# Substitutions at the interface of a minibinder against TsaE

The target is the tRNA threonylcarbamoyladenosine biosynthesis protein TsaE from Alphaproteobacteria: MFKHIFDINEESKTKYIAEEVSKTCQKGDILALSGRMGSGKTTFIRYFIRNITDIKKVTSPSYNLMLPYTSNKLIIYHMDVWRIKNSEEVLPLGIVEMFESSIFLIEWAEKILDILPSNLLKVSIDIKNDIRVLKLEGNNTWKNKLKKLIDNEKV

The starting design is a 68-residue minibinder: MPEPIPPVLEANPNGSPVFDASRVPLSPDSTREELLRQVRAQLGPHGPDDEEVERAARFIVRMLLALR

Predicted complex (target, then binder):
């Protein structure tokens, strides 16, 4: 298991991390985002989607639960499951069958964590003592994919 | 902390089409076939192969109908 923590007190830092992560993503990748309301989950996702798709404007899923995006023969789903009680409300939609063919970016993913595959990247954004912190957690595959990002932070 | 700049869906000459759920009629009268047609049209030009687009469209329509 890999874990790394960034101090992201500036939005430009959130932008940089989101863009670098997006460069490593491919079909089958799932980002499970967690953090309190207003912590920066949607901001991270907007920079991610802008970078991977060249789309300049990204809307929040809000009422719609999910917004798909297309780029270079790839479909990216931005989901916000804040309104969902548990995984029983999304299983009938066939979400599990879609994981291998797409990229998923899921806000409030802890509500449906039981149906998510273990190879996800966990992105936690929190504010502690007026310091905004972004934590990445994943398997060895993610550690290797994100090695450049992590090594540049040590500088 | 202020929220990020509000996103607005606009044409991007260098970007891919963005699926816009606001352009899919979610009325009691919308049929599954009508919704599928509209979703396919938005996904198709820049999406994956036809089989993947069809699976994605069915998934999206299930989500839209669940919200209705």
């Amino acid at each position: 298991m890999f874990k790394h923590i960034f101090d992201i007190n500036e939005e430009s830092k959130t932008k940089y991390i989101a863009e670098e992560v997006s460069k490593t993503c491919q079909k089958g990748d799932i980002l499970a985002l967690s953090g309190r309301m207003g912590s920066g989950k949607t901001t991270f996702i907007r920079y991610f989607i802008r970078n991977i798709t060249d789309i300049k404007k990204v809307t929040s899923p809000s009422y719609n639960l999910m917004l798909p995006y297309t780029s270079n023969k790839l479909i990216i789903y931005h989901m916000d499951v804040w309104r969902i009680k548990n995984s029983e409300e999304v299983l009938p939609l066939g979400i599990v069958e879609m994981f291998e063919s797409s990229i998923f970016l899921i806000e409030w993913a802890e509500k449906i964590l039981d149906i998510l595959p273990s190879n996800l990247l966990k992105v936690s954004i929190d504010i502690k003592n007026d310091i905004r912190v972004l934590k990445l957690e994943g398997n060895n595959t993610w550690k290797n994919k994100l090695k450049k990002l992590i090594d540049n932070e040590k500088v | 902390m202020p929220e990020p700049i509000p996103p607005v869906l606009e044409a991007n000459p260098n970007g891919s089409p963005v699926f816009d759920a606001s352009r899919v009629p979610l009325s009691p009268d919308s049929t599954r076939e009508e919704l599928l047609r509209q979703v396919r049209a938005q996904l198709g030009p820049h999406g994956p192969d036809d089989e993947e687009v069809e699976r994605a469209a069915r998934f999206i329509v299930r989500m839209l109908l669940a919200l209705r």

The site has two parts. Target Met66, Tyr77, Leu93, Ile95 and Met98 form a hydrophobic patch that receives the binder's second helix. Beside it, binder loops follow the target strand running through Pro68, Tyr69 and Thr70 to the turn at Asn72 and Lys73.

All structures and binding changes described here are computed, not measured. Each variant is built on the incumbent, the best design up to that point, and compared with it.

## 1. His46→Gly

The prediction for His46→Gly is that binding is flat. Binder His46, in a loop, only grazes target residues Thr70 to Lys73. With glycine the pose shifts and the backbone hydrogen-bonds to that of target Asn72, without net benefit. The incumbent stays.

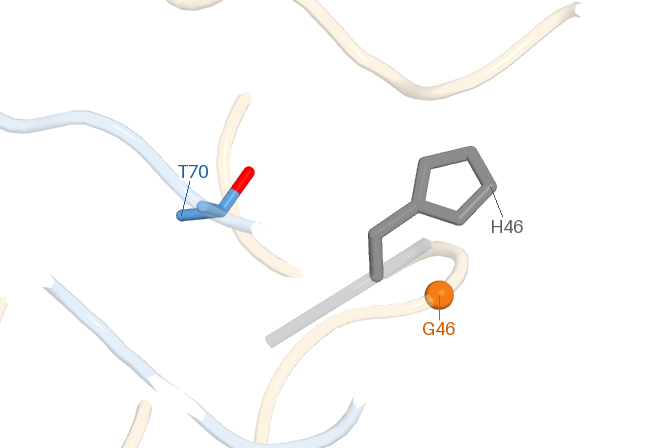
His46→Gly beside target Thr70, with the old side chain in gray, the new residue in orange and the target in blue. These views use one predicted model apiece and draw its polar contacts as dashes; the description keeps to bonds found in a majority of the models.

## 2. Ile5→Trp and Arg62→Trp

If the binder is given Ile5→Trp and Arg62→Trp, it is expected to bind far worse. No reliable complex emerges, and both are dropped. Binder Ile5 has no persistent contact, whereas Arg62 lies against target Leu93 and hydrogen-bonds to its backbone. Losing that bond is a plausible cause, although either tryptophan could be responsible.

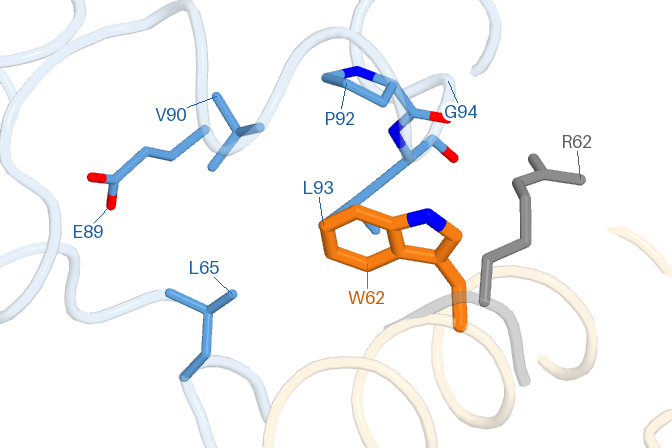
Arg62→Trp, laid onto the earlier pose, near target Glu89, Pro92 and Leu93.

## 3. Val18→Ala

For the Val18→Ala variant, the predicted strength of binding grows. Both side chains touch target Ile55 and Tyr69, but the pose shifts, suggesting that the smaller one lets the binder loop settle more comfortably. Ala18 is carried forward.

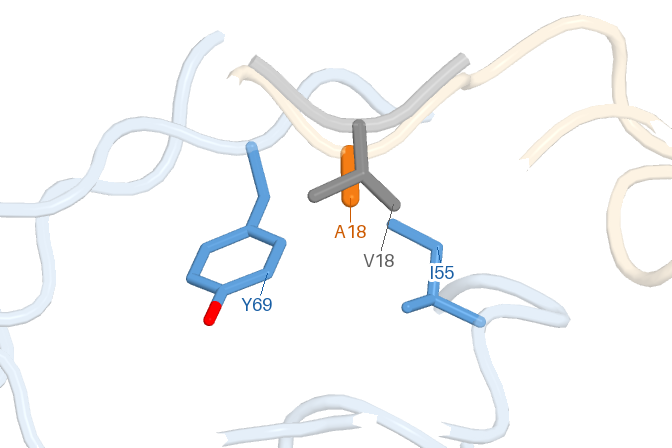
Val18→Ala with target Ile55 and Tyr69.

## 4. Pro17→Asn and Ala56→Ile

Compared with the incumbent, the binder carrying Pro17→Asn and Ala56→Ile shows a large loss of predicted affinity. It cannot be placed on the target with confidence and is discarded. Binder Pro17 skims target Ile55 and Thr70, while Ala56, on the second helix, skims target Ile75, Tyr77 and Met98. Isoleucine may crowd that space, but its effect is not isolated.

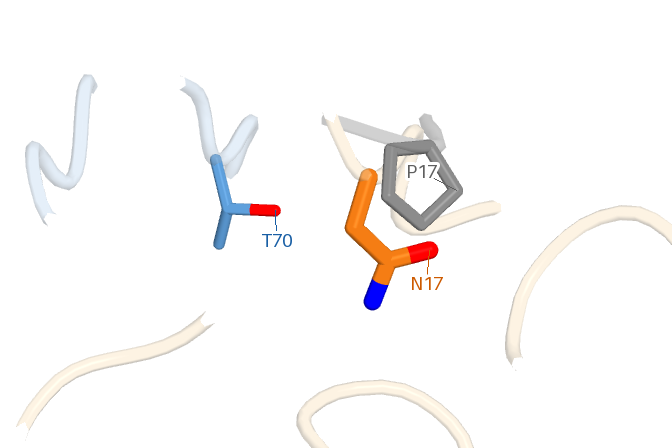
Pro17→Asn with target Thr70.

## 5. Pro17→Thr

With Pro17→Thr, the modelled complex seems more tightly bound. Binder Thr17 pairs its backbone with that of target Thr70, perhaps using the amide hydrogen that proline lacks. Asparagine has one too, so the previous loss may reflect its side chain or Ile56. As the pose shifts, binder Ser16 gains target Ile55 and Ser71, binder Leu43 reaches target Thr70, and binder Ile60 leaves target Met66. Thr17 is kept.

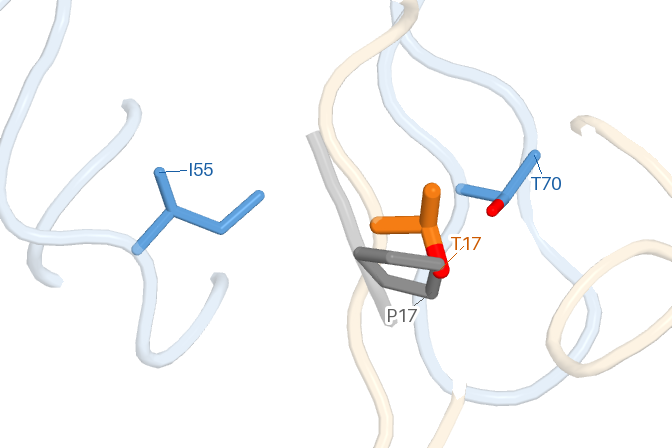
Pro17→Thr with target Ile55 and Thr70.

## 6. Leu67→Ala

The prediction for Leu67→Ala is that binding is level. Near the binder's C-terminus, leucine touches target Asn64 and Leu65, while alanine retains only Asn64. The Leu65 contact appears dispensable, and the incumbent stands.

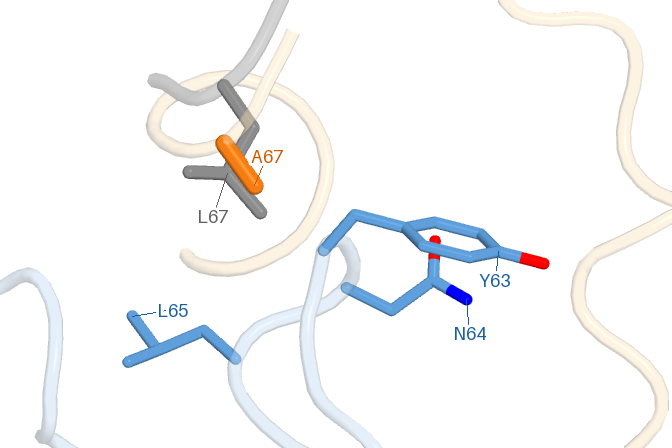
Leu67→Ala with target Tyr63, Asn64 and Leu65.

## 7. Asn12→Ala

Given Asn12→Ala, the binder is expected to bind about as well as before. Neither residue at this loop position engages the target steadily, which fits the neutral result. Asn12 remains.

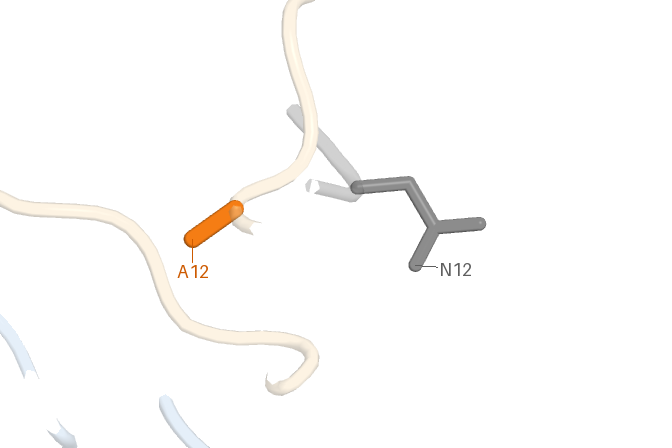
Asn12→Ala, with the old binder laid onto the new pose and no target residue close enough to draw.

## 8. Pro48→Trp

For the Pro48→Trp variant, the computed strength of binding shrinks. Binder Pro48 rests on target Lys73 and Ile75. Tryptophan keeps both and adds target Thr70 and a hydrogen bond to the Lys73 backbone. However, binder His46 loses its own backbone bond to Lys73, and binder Ser16 and Leu43 lose packing. The large ring seems to gain contacts at its neighbors' expense, and proline stays.

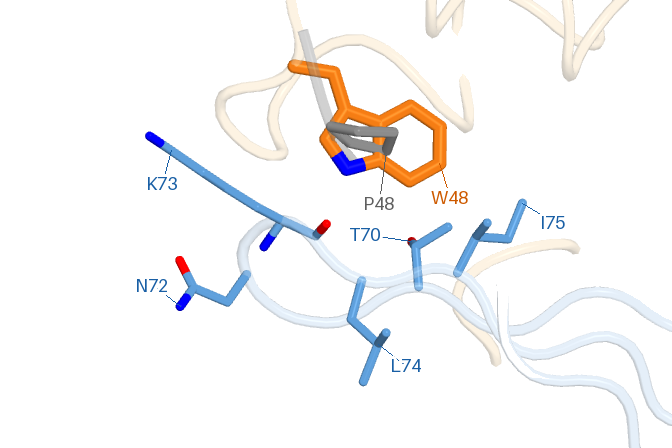
Pro48→Trp with target Thr70, Lys73 and Ile75.

## 9. Arg55→Trp

Relative to the incumbent, the binder carrying Arg55→Trp shows a large loss of predicted affinity. Binder Arg55, on the second helix, lightly touches target Glu97, Met98 and Ser101, while tryptophan brushes only Met98. A flexible cation may suit the vicinity of Glu97 better than a rigid ring, but the contacts do not explain so large a loss. The variant is rejected.

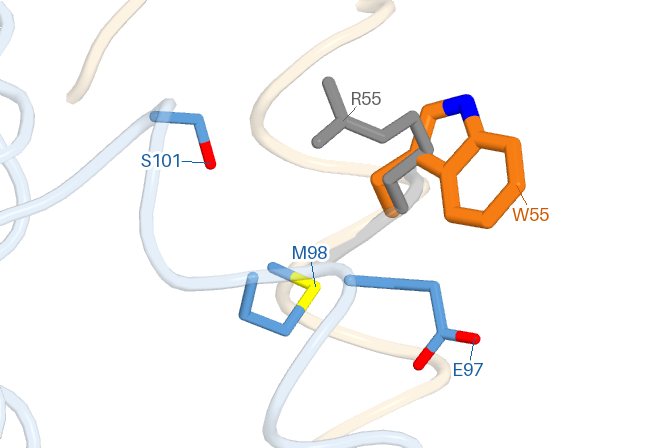
Arg55→Trp with target Glu97, Met98 and Ser101.

## 10. Ala66→Phe and Leu67→Ala

With Ala66→Phe and Leu67→Ala, the modelled complex seems more tightly bound. Binder Ala66, at the end of the second helix, hardly reaches target Leu93, whereas phenylalanine covers Leu65, Ile84, Glu89 and Leu93, a largely nonpolar surface. Binder Ala67 again keeps only target Asn64. Since Leu67→Ala alone is neutral, the ring probably supplies the gain. Both are carried forward.

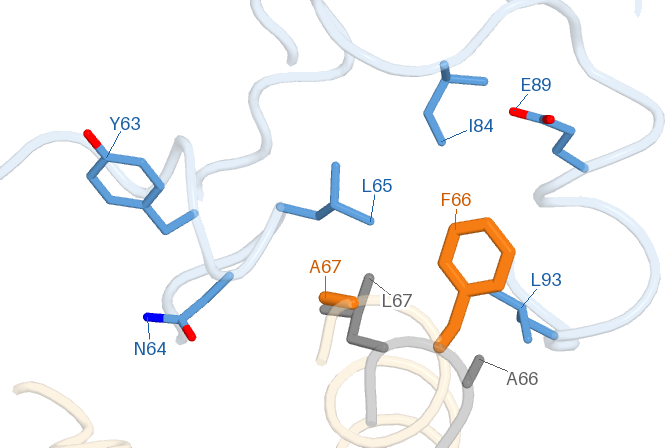
Ala66→Phe and Leu67→Ala with target Asn64, Leu65, Ile84, Glu89 and Leu93.

## 11. His46→Asn

The prediction for His46→Asn is that binding is flat. Both residues lie against target Thr70 and pair with the backbone of target Lys73, an interaction that needs no imidazole ring. The incumbent is retained.

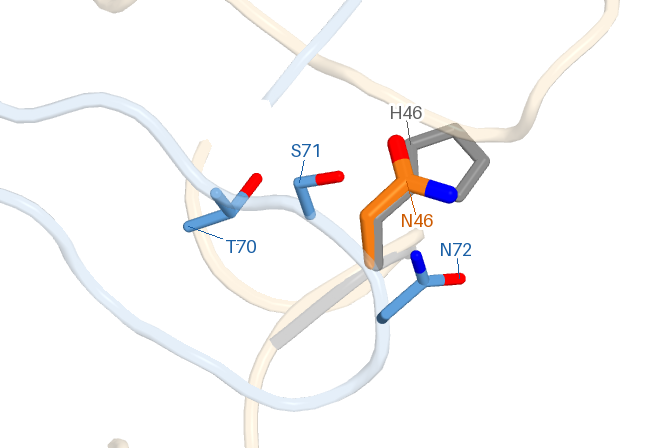
His46→Asn with target Thr70, Ser71 and Asn72.

## 12. Phe59→Met and Ala67→Ser

If the binder is given Phe59→Met and Ala67→Ser, it is expected to bind better. At the center of the hydrophobic patch, binder Met59 keeps target Met66, Tyr77, Leu93, Ile95 and Met98 but gives up Gly94 and Phe104. Binder Ser67 leaves target Asn64 and grazes Tyr63.

Elsewhere, binder Leu43, Pro45 and Arg55 gain contacts with target Pro68, Thr70 and Met98, respectively. Binder Ile60 loses target Tyr77, and binder Phe66 loses target Leu65 and Ile84. Flexible methionine may let the helix reseat, though neither substitution can be credited alone. Both enter the incumbent.

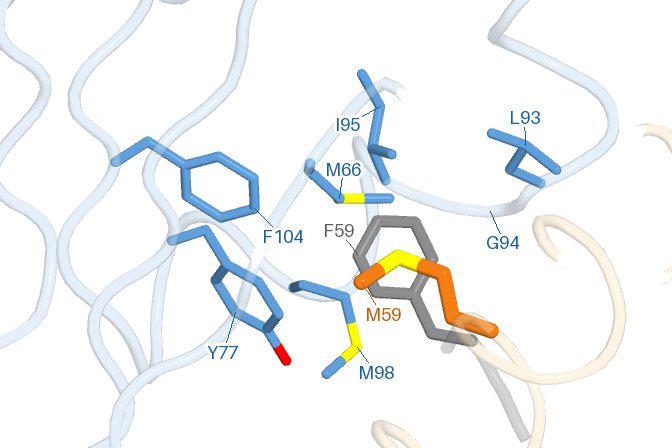
Phe59→Met with target Met66, Tyr77, Leu93, Ile95, Met98 and Phe104.

## 13. His46→Gly and Pro48→Ile

For the variant with His46→Gly and Pro48→Ile, predicted binding weakens. Binder His46 now pairs with the backbones of target Ser71, Asn72 and Lys73; glycine keeps only the Lys73 bond and loses the packing against Thr70 and Ser71. Binder Ile48 adds a contact with target Thr70, while binder Leu43 and Pro45 lose theirs. Both substitutions could loosen the loop, and neither is kept.

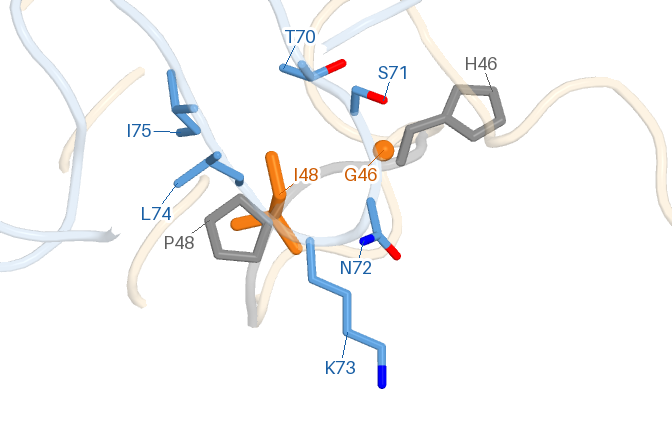
His46→Gly and Pro48→Ile with target residues Thr70 to Ile75.

## 14. Met59→Asn

Compared with the incumbent, the binder carrying Met59→Asn shows a large loss of computed affinity. Methionine spans the hydrophobic patch, but asparagine reaches only target Met98, which binder Arg55 now releases. A short polar amide probably leaves the patch unfilled and is costly to bury. Met59 stays.

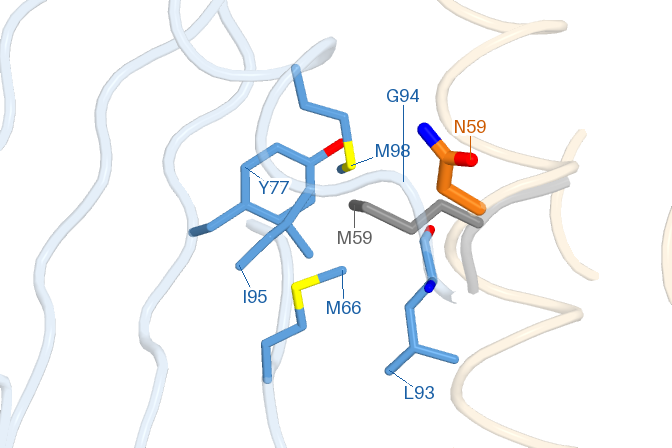
Met59→Asn with target Met66, Tyr77, Leu93, Ile95 and Met98.

## 15. Pro48→Ile and Met63→Phe

With Pro48→Ile and Met63→Phe, the modelled complex seems more loosely bound. On the second helix, binder Phe63 gives up target Asn64 and adds Met79 and Ile95. Binder Ile48 trades target Leu74 for Thr70, which binder Leu43 and Pro45 again lose. This recurrence points toward Ile48, leaving the effect of Phe63 unresolved. Both are dropped.

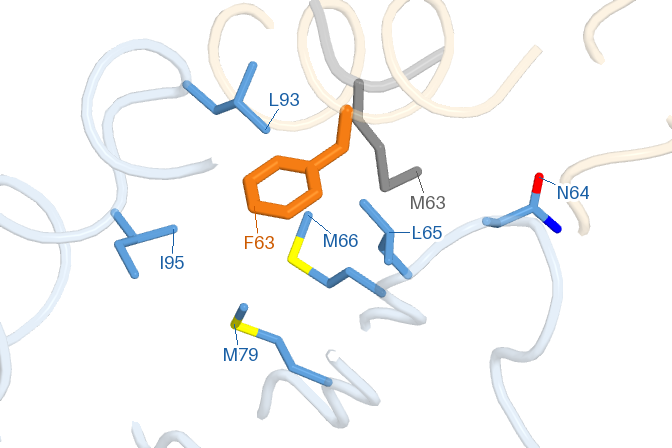
Met63→Phe with target Leu65, Met66, Met79, Leu93 and Ile95.

## 16. Glu34→Gly and Pro48→Ile

The prediction for Glu34→Gly with Pro48→Ile is that binding is down. Binder position 34 has no lasting target contact with either residue, although glycine could destabilize the first helix. Ile48 again trades target Leu74 for Thr70, and the bonds from binder Pro45 to target Thr70 and binder His46 to target Ser71 disappear. Proline plausibly holds this loop in shape, and the incumbent stands.

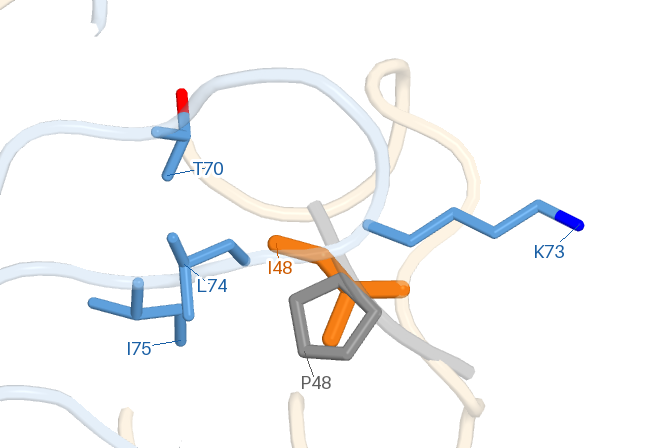
Pro48→Ile with target Thr70, Lys73, Leu74 and Ile75.

## 17. Asn12→Ala and Ala21→Pro

Given Asn12→Ala and Ala21→Pro, the binder is expected to bind much as before. In this incumbent, Asn12 touches target Asp54 and hydrogen-bonds to target Ser71, and alanine loses both. Binder Pro21 settles against target Asn64 and Leu67, where alanine only brushes Asn64. The two loop changes may cancel or may each matter little, and neither is adopted.

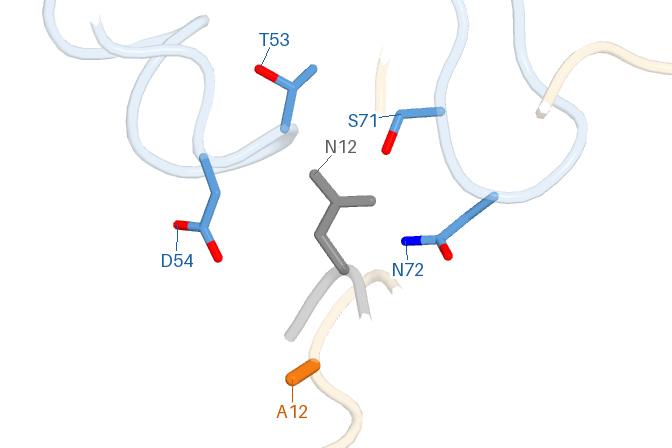
Asn12→Ala with target Thr53, Asp54, Ser71 and Asn72.

## 18. Ala18→Trp

For the Ala18→Trp variant, the predicted strength of binding shrinks sharply. Target Ile55 and Tyr69 remain its partners, while binder His46 loses its packing against target Thr70. These contacts explain little, but alanine's advantage over both valine and tryptophan suggests that space is tight. Ala18 stays.

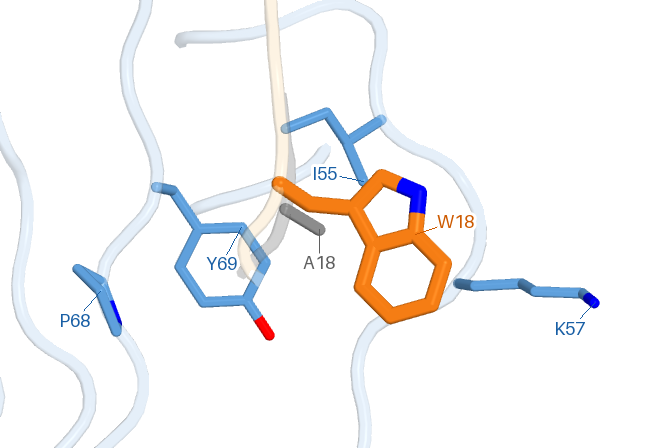
Ala18→Trp with target Ile55, Lys57, Pro68 and Tyr69.

## 19. Arg55→Trp and Met59→Ile

Relative to the incumbent, the binder carrying Arg55→Trp and Met59→Ile shows a large loss of predicted affinity. Binder Trp55 keeps target Met98, but Ile59 loses all of the patch except that residue, and binder Pro45 loses its bond to target Thr70. Branched isoleucine may lack the necessary reach, although Arg55→Trp is already strongly unfavorable alone in variant 9. Both are rejected.

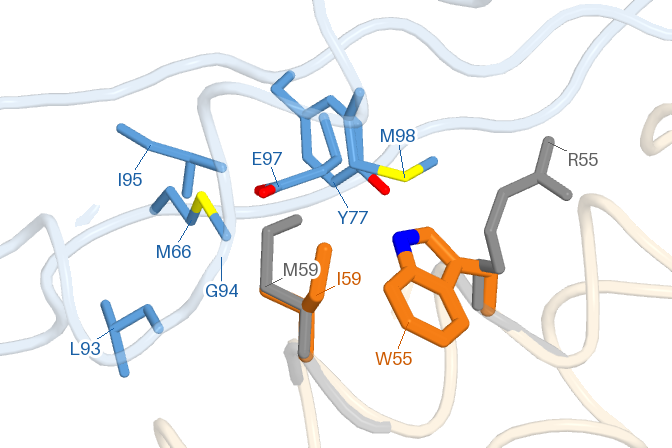
Arg55→Trp and Met59→Ile with target Met66, Tyr77, Leu93, Glu97 and Met98.

## The resulting design and what the predictions favor

The best design overall is: MPEPIPPVLEANPNGSTAFDASRVPLSPDSTREELLRQVRAQLGPHGPDDEEVERAARMIVRMLLFSR

It carries Pro17→Thr, Val18→Ala, Phe59→Met, Ala66→Phe and Leu67→Ser. Its interface is modelled with confidence, and it is predicted to bind far better than the starting design.

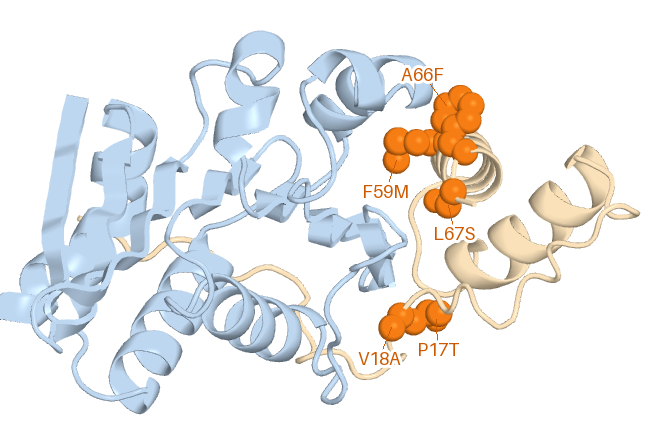
The whole final complex, with the target in pale blue, the binder in pale orange and side chains that differ from the start as orange spheres.

Over the hydrophobic patch, the predictions favor a helix bearing nonpolar side chains with enough reach. Binder Met59 sits at the center, supported by Ile60 and Met63, with an aromatic Phe66 against target Leu93. At the rim, binder Arg55 lies on target Met98, and binder Arg62 hydrogen-bonds to the Leu93 backbone.

Along the target strand and turn, they favor backbone pairing, here by binder Thr17, Phe19 and His46, together with a small residue at position 18 and proline at 48. Binder positions 12, 46 and 67 tolerate some change.

The predictions disfavor tryptophan at binder positions 18, 48 and 55, and a short polar residue at 59. Isoleucine at 48, 56 or 59 and tryptophan at 62 are also suspect, though each appears only alongside another substitution. Extra side-chain contacts seem of little value when they disturb the loops' backbone hydrogen bonds to the target.